# An antibody Fv against the putative HNH nuclease YajD

An isoleucine on a helix near the N-terminus sits at the centre of this site on YajD, a putative HNH nuclease from Bacillota. The binder is an antibody Fv, and both of its chains reach that residue. Every structure and binding effect described here is computed, and nothing has been measured.

Target sequence, possibly one domain of the protein: MNKKLYNYIITGDVDKFYNDRIWRKKRRYIIERDNKECQKCKRKGGYSKATCVHHKKHLKEYPLLALDDDNLESLCDTCHNEEHPEKLIKNTKEKFTTEERWE

Starting Fv: VH: QVQLVQSGAEVKKPGASVKVSCKASGYTISDYILSWVRQAPGQGLEWMGWILQKVGIDSYNQKLQGRVTMTTDTSTSTAYMELRSLRSDDTAVYYCARGLQNLSLSKGYWGQGTLVTVSS VL: DIVMTQSPDSLAVSLGERATINCKSSQSLYKSSTGINRLTWYQQKPGQPPKLLIYWASTRASGVPDRFSGSGSGTDFTLTISSLQAEDVAVYYCQSSYTTEPTFGQGTKLEIK

This is the structural model for those sequences.
Amino acid sequence: MNKKLYNYIITGDVDKFYNDRIWRKKRRYIIERDNKECQKCKRKGGYSKATCVHHKKHLKEYPLLALDDDNLESLCDTCHNEEHPEKLIKNTKEKFTTEERWE
Amino acid sequence: QVQLVQSGAEVKKPGASVKVSCKASGYTISDYILSWVRQAPGQGLEWMGWILQKVGIDSYNQKLQGRVTMTTDTSTSTAYMELRSLRSDDTAVYYCARGLQNLSLSKGYWGQGTLVTVSS
Amino acid sequence: DIVMTQSPDSLAVSLGERATINCKSSQSLYKSSTGINRLTWYQQKPGQPPKLLIYWASTRASGVPDRFSGSGSGTDFTLTISSLQAEDVAVYYCQSSYTTEPTFGQGTKLEIK
């Protein structure tokens, strides 16, 4: 297991987690697994292009599920924002956090 | 519901060791960071260390270096903190705690405390 | 190591009056990637373990009365009790979670004047 990635989660250094090579490879894999489409839209019978990879159980609380394929799904921005409405108020100018928002 | 229940009070001589247990219920103990904190009589809180067993990572307070060992027995859902080479200034209430990292869904869970008295 | 320094060490306040406790860290606790200050406040009554009051500098934990508030950013943080009640007699601690090694302030004892 990659101890460095889990330390980033524990300390809230989310930019370092999402910039790590291991996360970027996992993200690509999940998007291809999901046929590049939003899984929440798909469950509703619709279609939207995936723009991010979402942790179903939040990264901060469930660090062991950080790279678990079953805890990861591709979402569009709209569906991702529905999962994290409190983050819509915050500026997204911070690098490398705009695709996988906390909470 | 999450609960942390610690072993009973202990009286030790200088130079001995003590091993405090912390039995967790309501969650899988190895899946979360478990911290140990102590408090000498009339004093503040001193963080001792934490362990995240399933990932195999930990951190120890450097001021206690070499004297503290933390372990987890998943089969009994019990964490242990062992403090060796006891001194009189190790007299304290020892707590296990979950949630000191204040992750977004974390809640503060503390054991009831274990008084360890080190005296001649 | 992050050093957390509280002031004052002890404080006596009349019932119904405002109590203010300060906490200063040796380095910034602000995580720019999340916009969160990694500062926590605990209340500890005699014979009890600490109880979570405030996390992320200003967010009240569930069940904490509105009279408790946290403020501040970076290195300077404040816990305020707007109208002191008898049950608020306790020792208050700040705690950093900015690194993997959390650290506590030395505590502030709050008493009724």
């Amino acid at each position: 297991m990659n101890k460095k990635l889990y330390n980033y989660i524990i300390t809230g250094d989310v930019d370092k987690f999402y910039n790590d090579r291991i996360w970027r490879k996992k993200r690509r894999y999940i998007i291809e697994r999901d046929n590049k489409e939003c899984q929440k839209c798909k469950r509703k019978g619709g279609y939207s292009k995936a723009t991010c990879v979402h942790h179903k159980k939040h990264l901060k609380e469930y660090p062991l599920l950080a790279l678990d394929d079953d805890n990861l799904e591709s979402l569009c921005d709209t569906c991702h924002n529905e999962e994290h409405p409190e983050k819509l108020i915050k500026n997204t100018k911070e690098k490398f956090t705009t695709e996988e928002r906390w909470e | 519901q999450v609960q942390l229940v610690q072993s009973g009070a202990e009286v030790k001589k200088p130079g001995a060791s003590v091993k405090v247990s912390c039995k967790a219920s309501g969650y899988t103990i190895s899946d979360y960071i478990l911290s140990w904190v102590r408090q000498a009589p009339g004093q503040g809180l001193e963080w001792m260390g934490w362990i995240l067993q399933k990932v195999g990572i930990d951190s120890y307070n450097q001021k206690l270096q070499g004297r503290v060992t933390m372990t987890t027995d998943t089969s009994t859902s019990t964490a242990y903190m062992e403090l060796r080479s006891l001194r009189s200034d190790d007299t304290a209430v020892y707590y296990c705690a979950r949630g000191l990292q204040n992750l977004s869904l974390s809640k503060g869970y503390w054991g009831q405390g274990t008084l360890v008295t080190v005296s001649s | 190591d992050i050093v957390m320094t509280q002031s004052p060490d002890s404080l006596a306040v009349s019932l119904g009056e405002r109590a203010t406790i300060n906490c200063k860290s040796s380095q910034s606790l602000y995580k720019s990637s999340t916009g969160i200050n990694r500062l926590t406040w605990y209340q500890q009554k005699p014979g009890q373990p600490p109880k979570l009051l405030i996390y992320w500098a200003s967010t009240r934990a569930s069940g904490v009365p509105d009279r408790f508030s946290g403020s501040g950013s970076g290195t300077d943080f404040t816990l305020t009790i707007s109208s002191l009640q008898a049950e608020d007699v306790a020792v208050y601690y700040c705690q950093s979670s900015y690194t993997t090694e959390p650290t506590f302030g030395q505590g502030t004892k709050l008493e009724i004047k």

Numbering runs sequentially along each chain, without an antibody scheme. Binder residues are labelled heavy or light, and unlabelled residues belong to the target.

The central isoleucine is Ile10. At the start, heavy Ile33, Trp50 and Gln101 lie against it, and light Arg38 hydrogen-bonds to its backbone. The heavy chain also reaches Lys3, Tyr6 and the loop from Lys60 to Leu64. Light CDR-L1 covers Asp13, Val14, Asp15 and Trp102, with a salt bridge from light Lys31 to Asp13. Each design is built on the best so far, called the reference, and compared with it.

## Heavy D31E

Heavy Asp31, in CDR-H1, rests against Leu64. With glutamate in its place, the design ranks about level with the reference and is not kept. Heavy Glu31 still meets Leu64, and a shift in the pose brings light Trp56 onto Lys60. A longer acid probably offers a leucine nothing new.

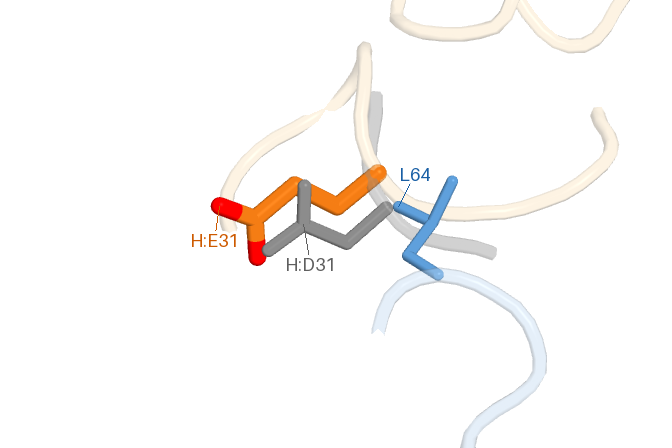
Heavy D31E beside Leu64, with the old side chain gray, the new one orange and the target's residues blue. These views use one predicted model apiece and draw its polar contacts as dashes; the text follows the consensus of the predictions, so the two can differ.

## Heavy L103Y and S104Y

Both replacements put tyrosine into CDR-H3, where heavy Leu103 touches Lys60 and heavy Ser104 touches Glu103. Predicted binding is essentially unchanged, so the reference stands.

Heavy Tyr103 lies on Thr11 and Gly12 and forms a backbone-to-backbone hydrogen bond with Ile10, while heavy Tyr104 meets Ile9 and Lys60. As the pose moves, Tyr6 loses heavy Val55 and gains heavy Leu52 and Ile57. The rings seem to exchange one set of contacts for another of similar worth.

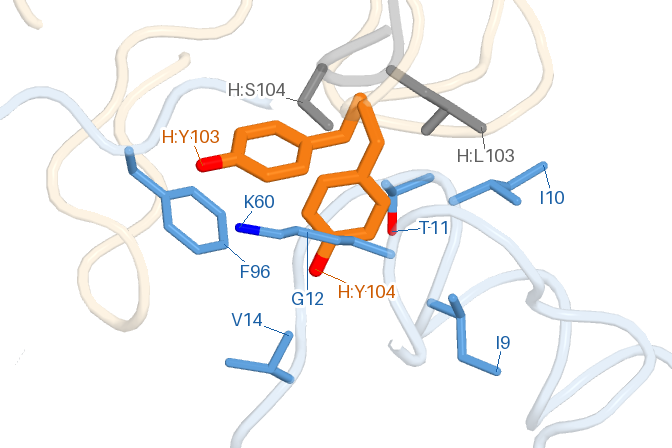
Heavy L103Y and S104Y near Ile9, Ile10, Thr11, Gly12 and Lys60, with the old binder laid onto the new pose.

## Heavy V55A and light S33I

Heavy Val55, in CDR-H2, contacts Met1, Tyr6 and Leu64, and light Ser33, in CDR-L1, sits against Asp15. With alanine and isoleucine in these respective places, the design ranks far worse and is dropped. The complex can no longer be modelled reliably. Alanine removes nonpolar surface and isoleucine adds bulk beside an acid, but this design alone cannot separate their effects.

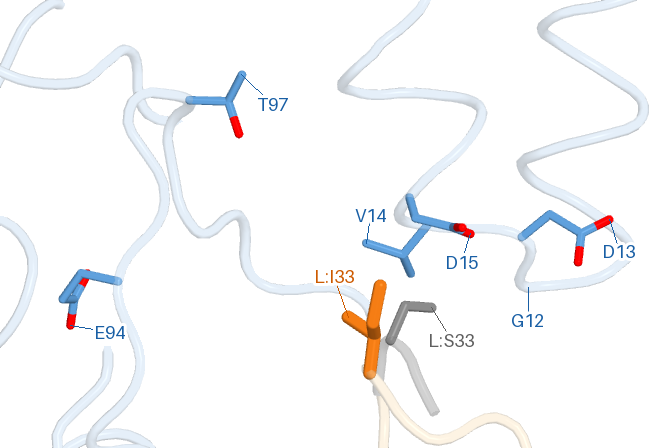
Light S33I with the target stretch from Gly12 to Asp15.

## Heavy G56Y and I57R

These replacements are neighbours in CDR-H2, where heavy Gly56 has no consistent target contact and heavy Ile57 leans on Lys3. Computed binding goes down sharply, and the pair is discarded. No dependable pose emerges. The loop may need the backbone freedom of glycine, or arginine may be repelled by Lys3 and Lys4.

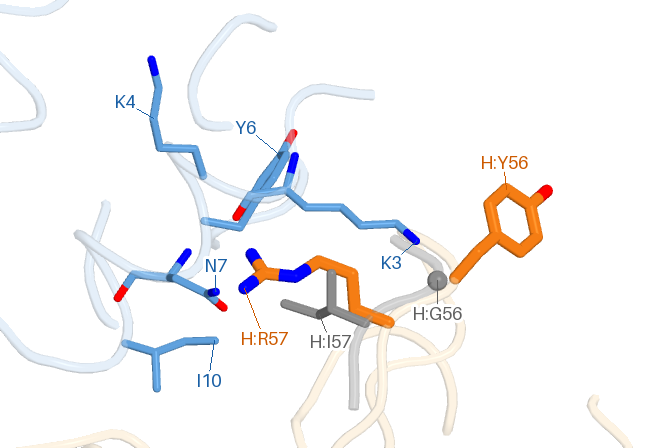
Heavy G56Y and I57R laid onto the earlier pose, near Lys3, Lys4, Tyr6, Asn7 and Ile10.

## Heavy L105F and light S32N

Heavy Leu105, in CDR-H3, contacts Glu61, whereas light Ser32, in CDR-L1, has no regular partner. Replacing them with phenylalanine and asparagine leaves the ranking about where it was, and neither is retained. In a shifted pose, heavy Phe105 only grazes Glu61 and light Asn32 stays off the target. Neither appears to find a useful surface.

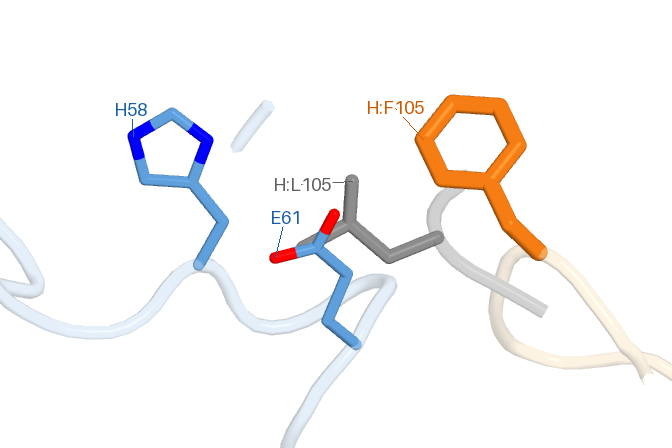
Heavy L105F near His58 and Glu61.

## Heavy S104K

Lysine replaces heavy Ser104, which touches the acidic Glu103. The design ranks neither higher nor lower to any real degree, and serine stays. Opposite charges could in principle pair, but the pose shifts and heavy Lys104 merely brushes Lys60. No salt bridge appears, which may explain the lack of gain.

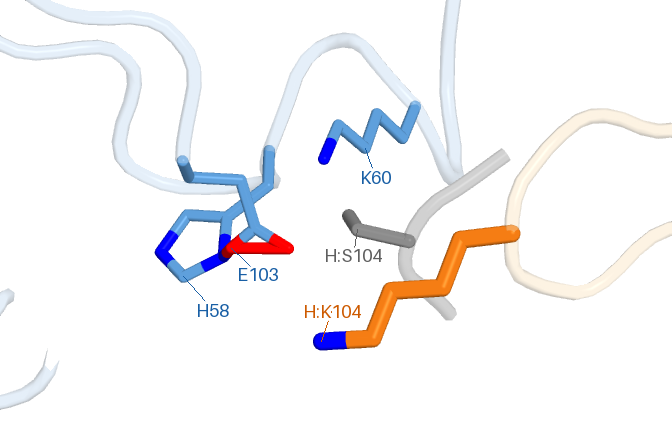
Heavy S104K with His58, Lys60 and Glu103.

## Light S33I

The isoleucine replacement of light Ser33, next to Asp15, is now made alone. Computed binding holds steady, and the reference is unchanged. With some movement of the pose, light Ile33 touches both Val14 and Asp15. Since the site tolerates this bulk, the earlier large loss points to heavy V55A or to the combination.

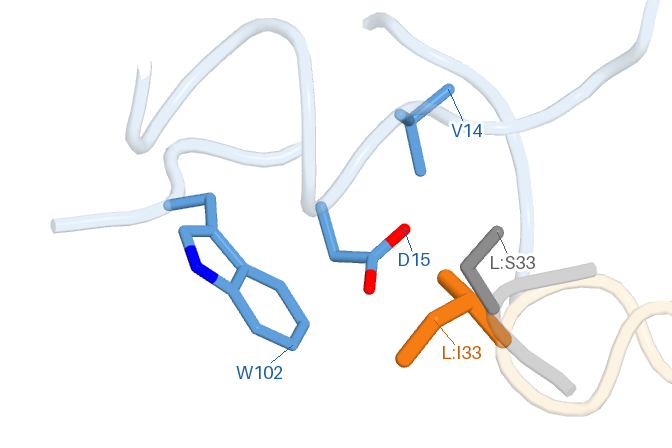
Light S33I near Val14, Asp15 and Trp102, with the old binder laid onto the new pose.

## Heavy L105F

Heavy Leu105, which lies against Glu61, becomes phenylalanine with no accompanying replacement. This ranks much like the reference and is set aside. The pose shifts, and the ring has no lasting contact with the target. Leucine against a charged glutamate is probably worth little, so losing that contact costs little.

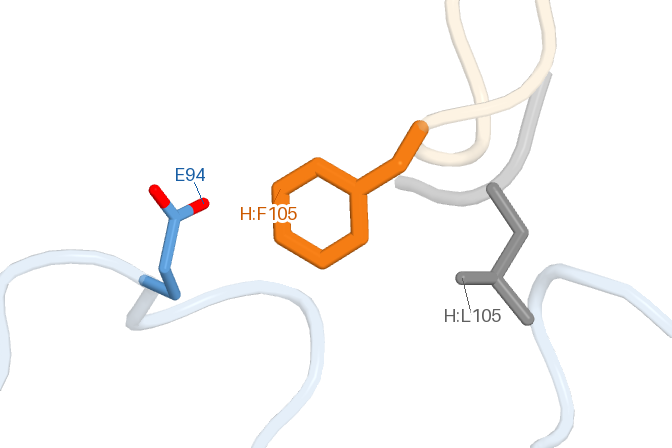
Heavy L105F with Glu94, the old binder laid onto the new pose.

## Heavy K107M

Heavy Lys107, toward the end of CDR-H3, makes no steady contact with the target. Changing it to methionine is predicted to strengthen binding greatly, and this design becomes the reference.

Heavy Met107 does not engage the target either, but the pose changes. Heavy Asn102 now meets Pro63, heavy Leu103 meets Ile9 and Pro63, and heavy Lys54 and Val55 leave Leu64. The effect is apparently indirect: removing the charge while keeping a long side chain may let CDR-H3 settle against the nonpolar patch around Ile9 and Pro63.

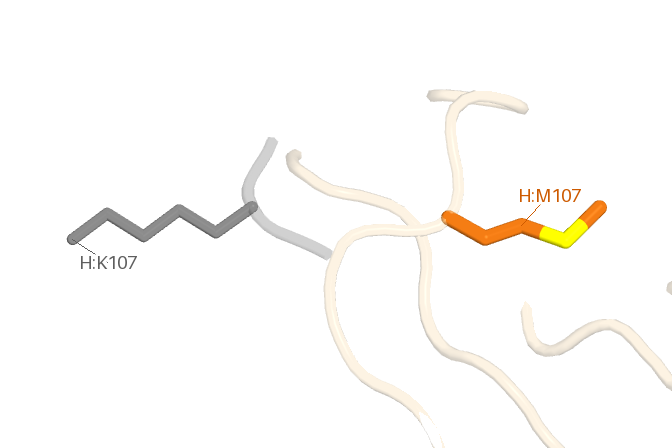
Heavy K107M with the old binder laid onto the new pose and no target residue close enough to be drawn.

## Heavy G56D and light T99F

In the new reference, the backbone of heavy Gly56 hydrogen-bonds to Lys3, and light Thr99, in CDR-L3, just reaches Thr11. With aspartate and phenylalanine there, predicted binding is much weaker, and both are left behind. The pose becomes uncertain. Both designs that replace heavy Gly56 fare badly, consistent with a need for glycine, but each carries a second replacement that could be responsible.

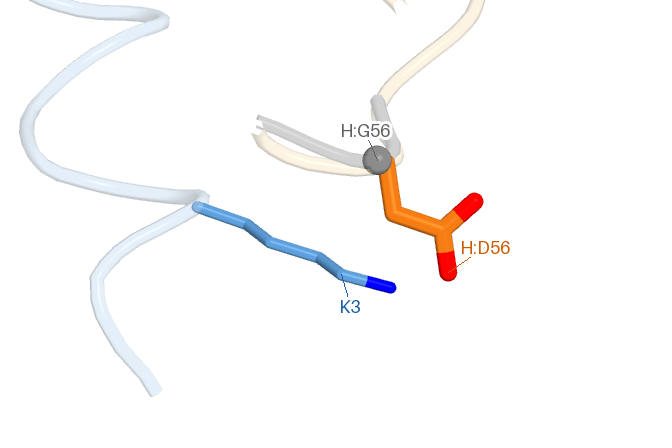
Heavy G56D laid onto the earlier pose beside Lys3.

## Heavy I57D and light S32D

Aspartate replaces both heavy Ile57, which contacts Lys3, and light Ser32, which has no stable contact. The design ranks far lower and is not carried forward. It yields no trustworthy pose, despite placing an acid near a lysine. Heavy position 57 may dislike either charge so close to Tyr6 and Ile10. Alternatively, light Asp32 may be unwelcome in a loop facing Asp13 and Asp15.

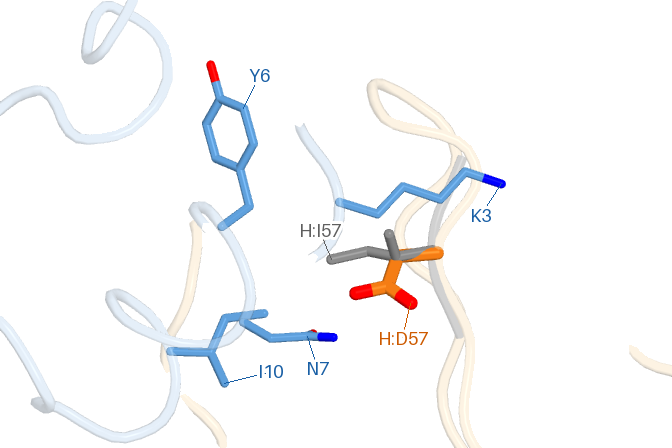
Heavy I57D laid onto the earlier pose, with Lys3, Tyr6, Asn7 and Ile10.

## Heavy V55L

Heavy Val55, now resting on Tyr6, is lengthened to leucine. There is no appreciable change in predicted binding, so valine remains. Heavy Leu55 keeps Tyr6 and also reaches Leu64, yet the added nonpolar contact seems to count for little.

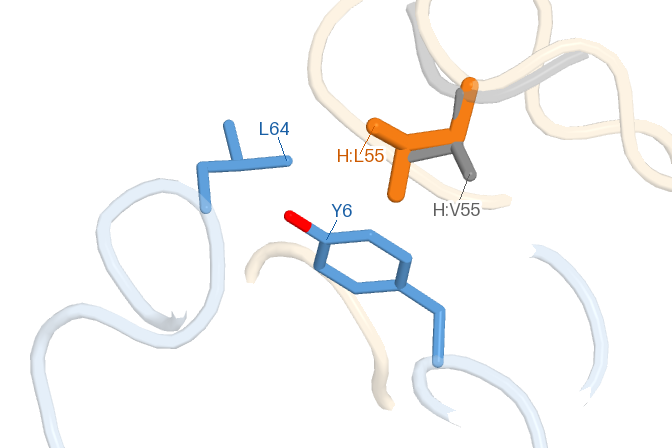
Heavy V55L with Tyr6 and Leu64.

## Heavy I29F and I57P

Heavy Ile29, in CDR-H1, has no steady target contact and becomes phenylalanine. Heavy Ile57, against Lys3, becomes proline. Computed binding goes up, and both replacements pass into the reference.

Heavy Pro57 touches Lys3, Tyr6 and Asn7, while heavy Phe29 stays away from the target. Heavy Leu52 gains Tyr6 and light Lys31 gains Gly12. The hydrogen bond from heavy Gly56 to Lys3 is lost, as is a contact between heavy Leu103 and Ile10. A compact, uncharged proline may stiffen CDR-H2 and fit closely against the helix, but phenylalanine could also help from within the antibody, so the credit cannot be divided.

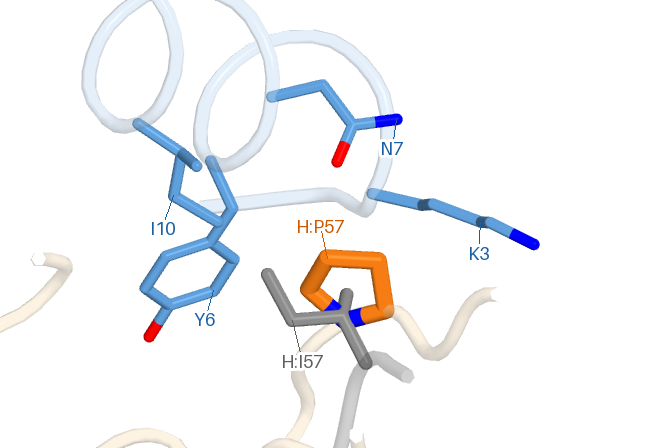
Heavy I57P with Lys3, Tyr6, Asn7 and Ile10.

## Heavy D31S and light R38L

Serine replaces heavy Asp31, which touches Leu64. Leucine replaces light Arg38, which lies on Thr11 and hydrogen-bonds to the backbone of Ile10 and Thr11. The pair is predicted to weaken binding severely and is dropped. No reliable arrangement of the complex is found. Leucine cannot supply arginine's side-chain hydrogen bonds, making it the likelier cause, though the serine is not tested separately.

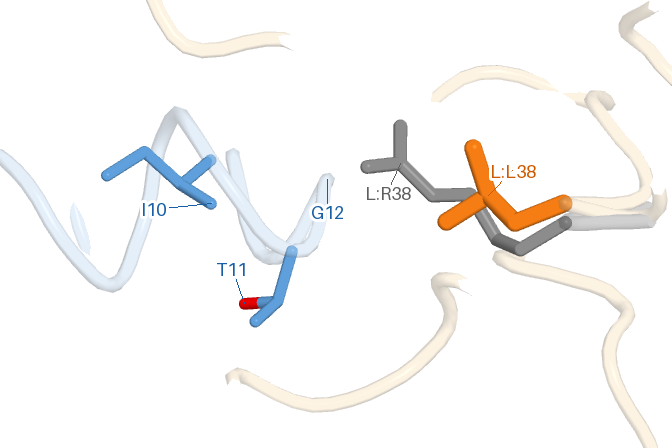
Light R38L laid onto the earlier pose, with Ile10, Thr11 and Gly12.

## Light T99H

Light Thr99, in only marginal contact with Thr11, becomes histidine. This single replacement ranks far worse, and threonine is kept. The model no longer settles on a pose, a loss that so faint a contact does not explain. Both histidine and the earlier phenylalanine bring a ring, which may crowd this spot or distort CDR-L3.

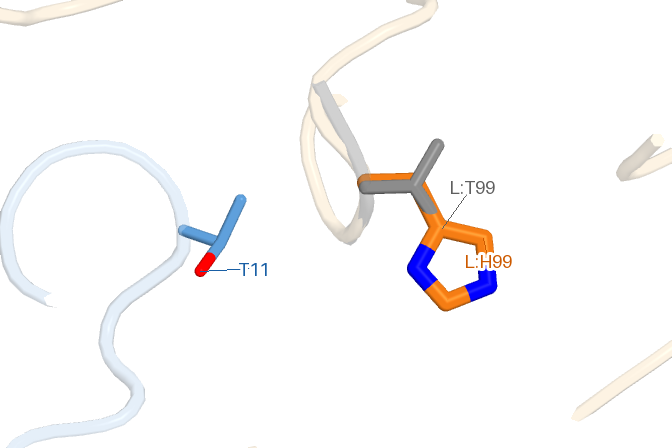
Light T99H laid onto the earlier pose beside Thr11.

## Light T34N and R38Q

Light Thr34 lies against Val14 and Trp102, and light Arg38 holds the backbone of Ile10 and Thr11. With asparagine and glutamine respectively, predicted binding is weaker, and the reference stands.

Light Asn34 keeps Val14 and hydrogen-bonds to the Gly12 backbone, but loses Trp102. Light Gln38 keeps the bond to the Thr11 backbone, but loses the one to Ile10 and the packing on Thr11. Either change could account for the decline. Glutamine's ability to donate a hydrogen bond may be why it is milder than in the design with leucine.

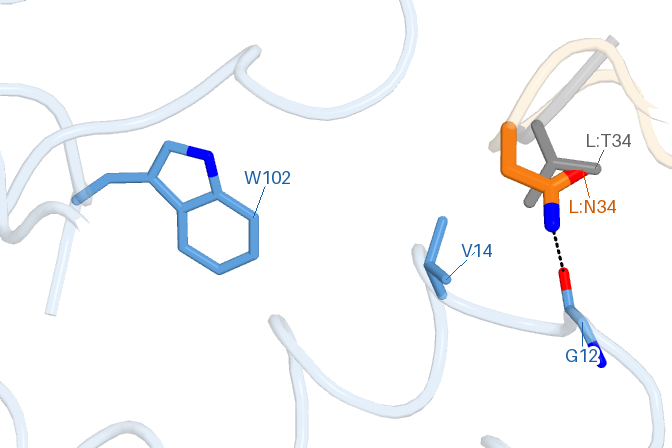
Light T34N with Gly12, Val14 and Trp102.

## Heavy V55N and N102L

Heavy Val55 by now only skims Met1 and Tyr6, while heavy Asn102 sits on Pro63 and Leu64. With asparagine at heavy 55 and leucine at heavy 102, the design ranks better and becomes the reference.

Heavy Leu102 keeps both partners, and heavy Asn55 makes only glancing contact with Lys3. Elsewhere, heavy Pro57 loses Lys3, light Lys31 loses Gly12, and light Arg38 gives up its bond to the Thr11 backbone. Leucine plausibly suits the nonpolar Pro63 and Leu64 better than an amide does, and asparagine may suit a largely exposed position. Neither is tested alone.

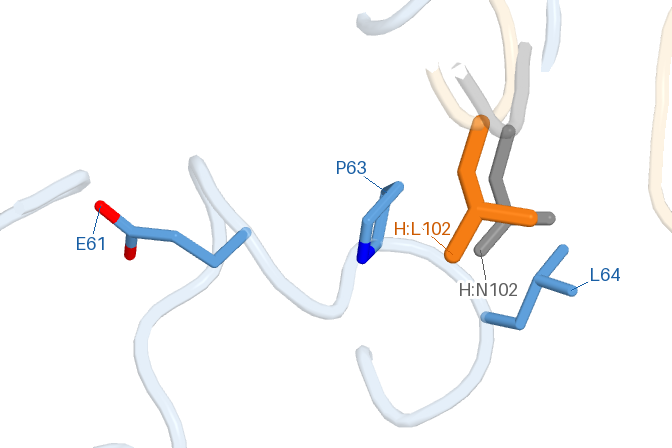
Heavy N102L with Glu61, Pro63 and Leu64.

## What the predictions favor on YajD

The best design overall is this last one, carrying heavy I29F, V55N, I57P, N102L and K107M with the original light chain. It ranks far better than the start, and its interface is predicted with confidence.

Final Fv: VH: QVQLVQSGAEVKKPGASVKVSCKASGYTFSDYILSWVRQAPGQGLEWMGWILQKNGPDSYNQKLQGRVTMTTDTSTSTAYMELRSLRSDDTAVYYCARGLQLLSLSMGYWGQGTLVTVSS VL: DIVMTQSPDSLAVSLGERATINCKSSQSLYKSSTGINRLTWYQQKPGQPPKLLIYWASTRASGVPDRFSGSGSGTDFTLTISSLQAEDVAVYYCQSSYTTEPTFGQGTKLEIK

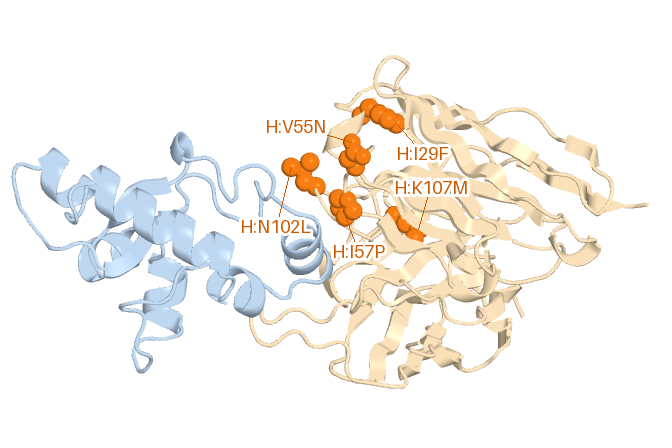
The final complex, with the target pale blue, the binder pale orange and the side chains that differ from the start as orange spheres.

The predictions favor a nonpolar heavy-chain surface. Heavy Ile33, Trp50 and Leu105 surround Ile10, and heavy Leu52 and Pro57 cover Tyr6. Heavy Leu102 and Leu103 lie on Pro63 and Leu64, with heavy Leu103 also reaching Tyr6 and Ile9. Methionine is strongly favored over lysine at heavy 107, although it sits outside the contact surface.

On the light chain, they favor hydrogen-bond donors facing the target's backbone: light Arg38 to Ile10, light Lys31 to Thr11 and light Ser33 to Gly12, though isoleucine was tolerated at light 33 in the starting design. Light Lys31 also pairs its positive charge with Asp13, while light Thr34 and Ile36 rest against Trp102.

The clearest replacement to avoid is histidine at light 99, and other rings there are suspect. Evidence from paired replacements also argues against losing light Arg38 or heavy Gly56, charging heavy 57, or shrinking heavy 55 to alanine. Larger side chains at heavy 31, 55 and 103 to 105 bring no predicted gain.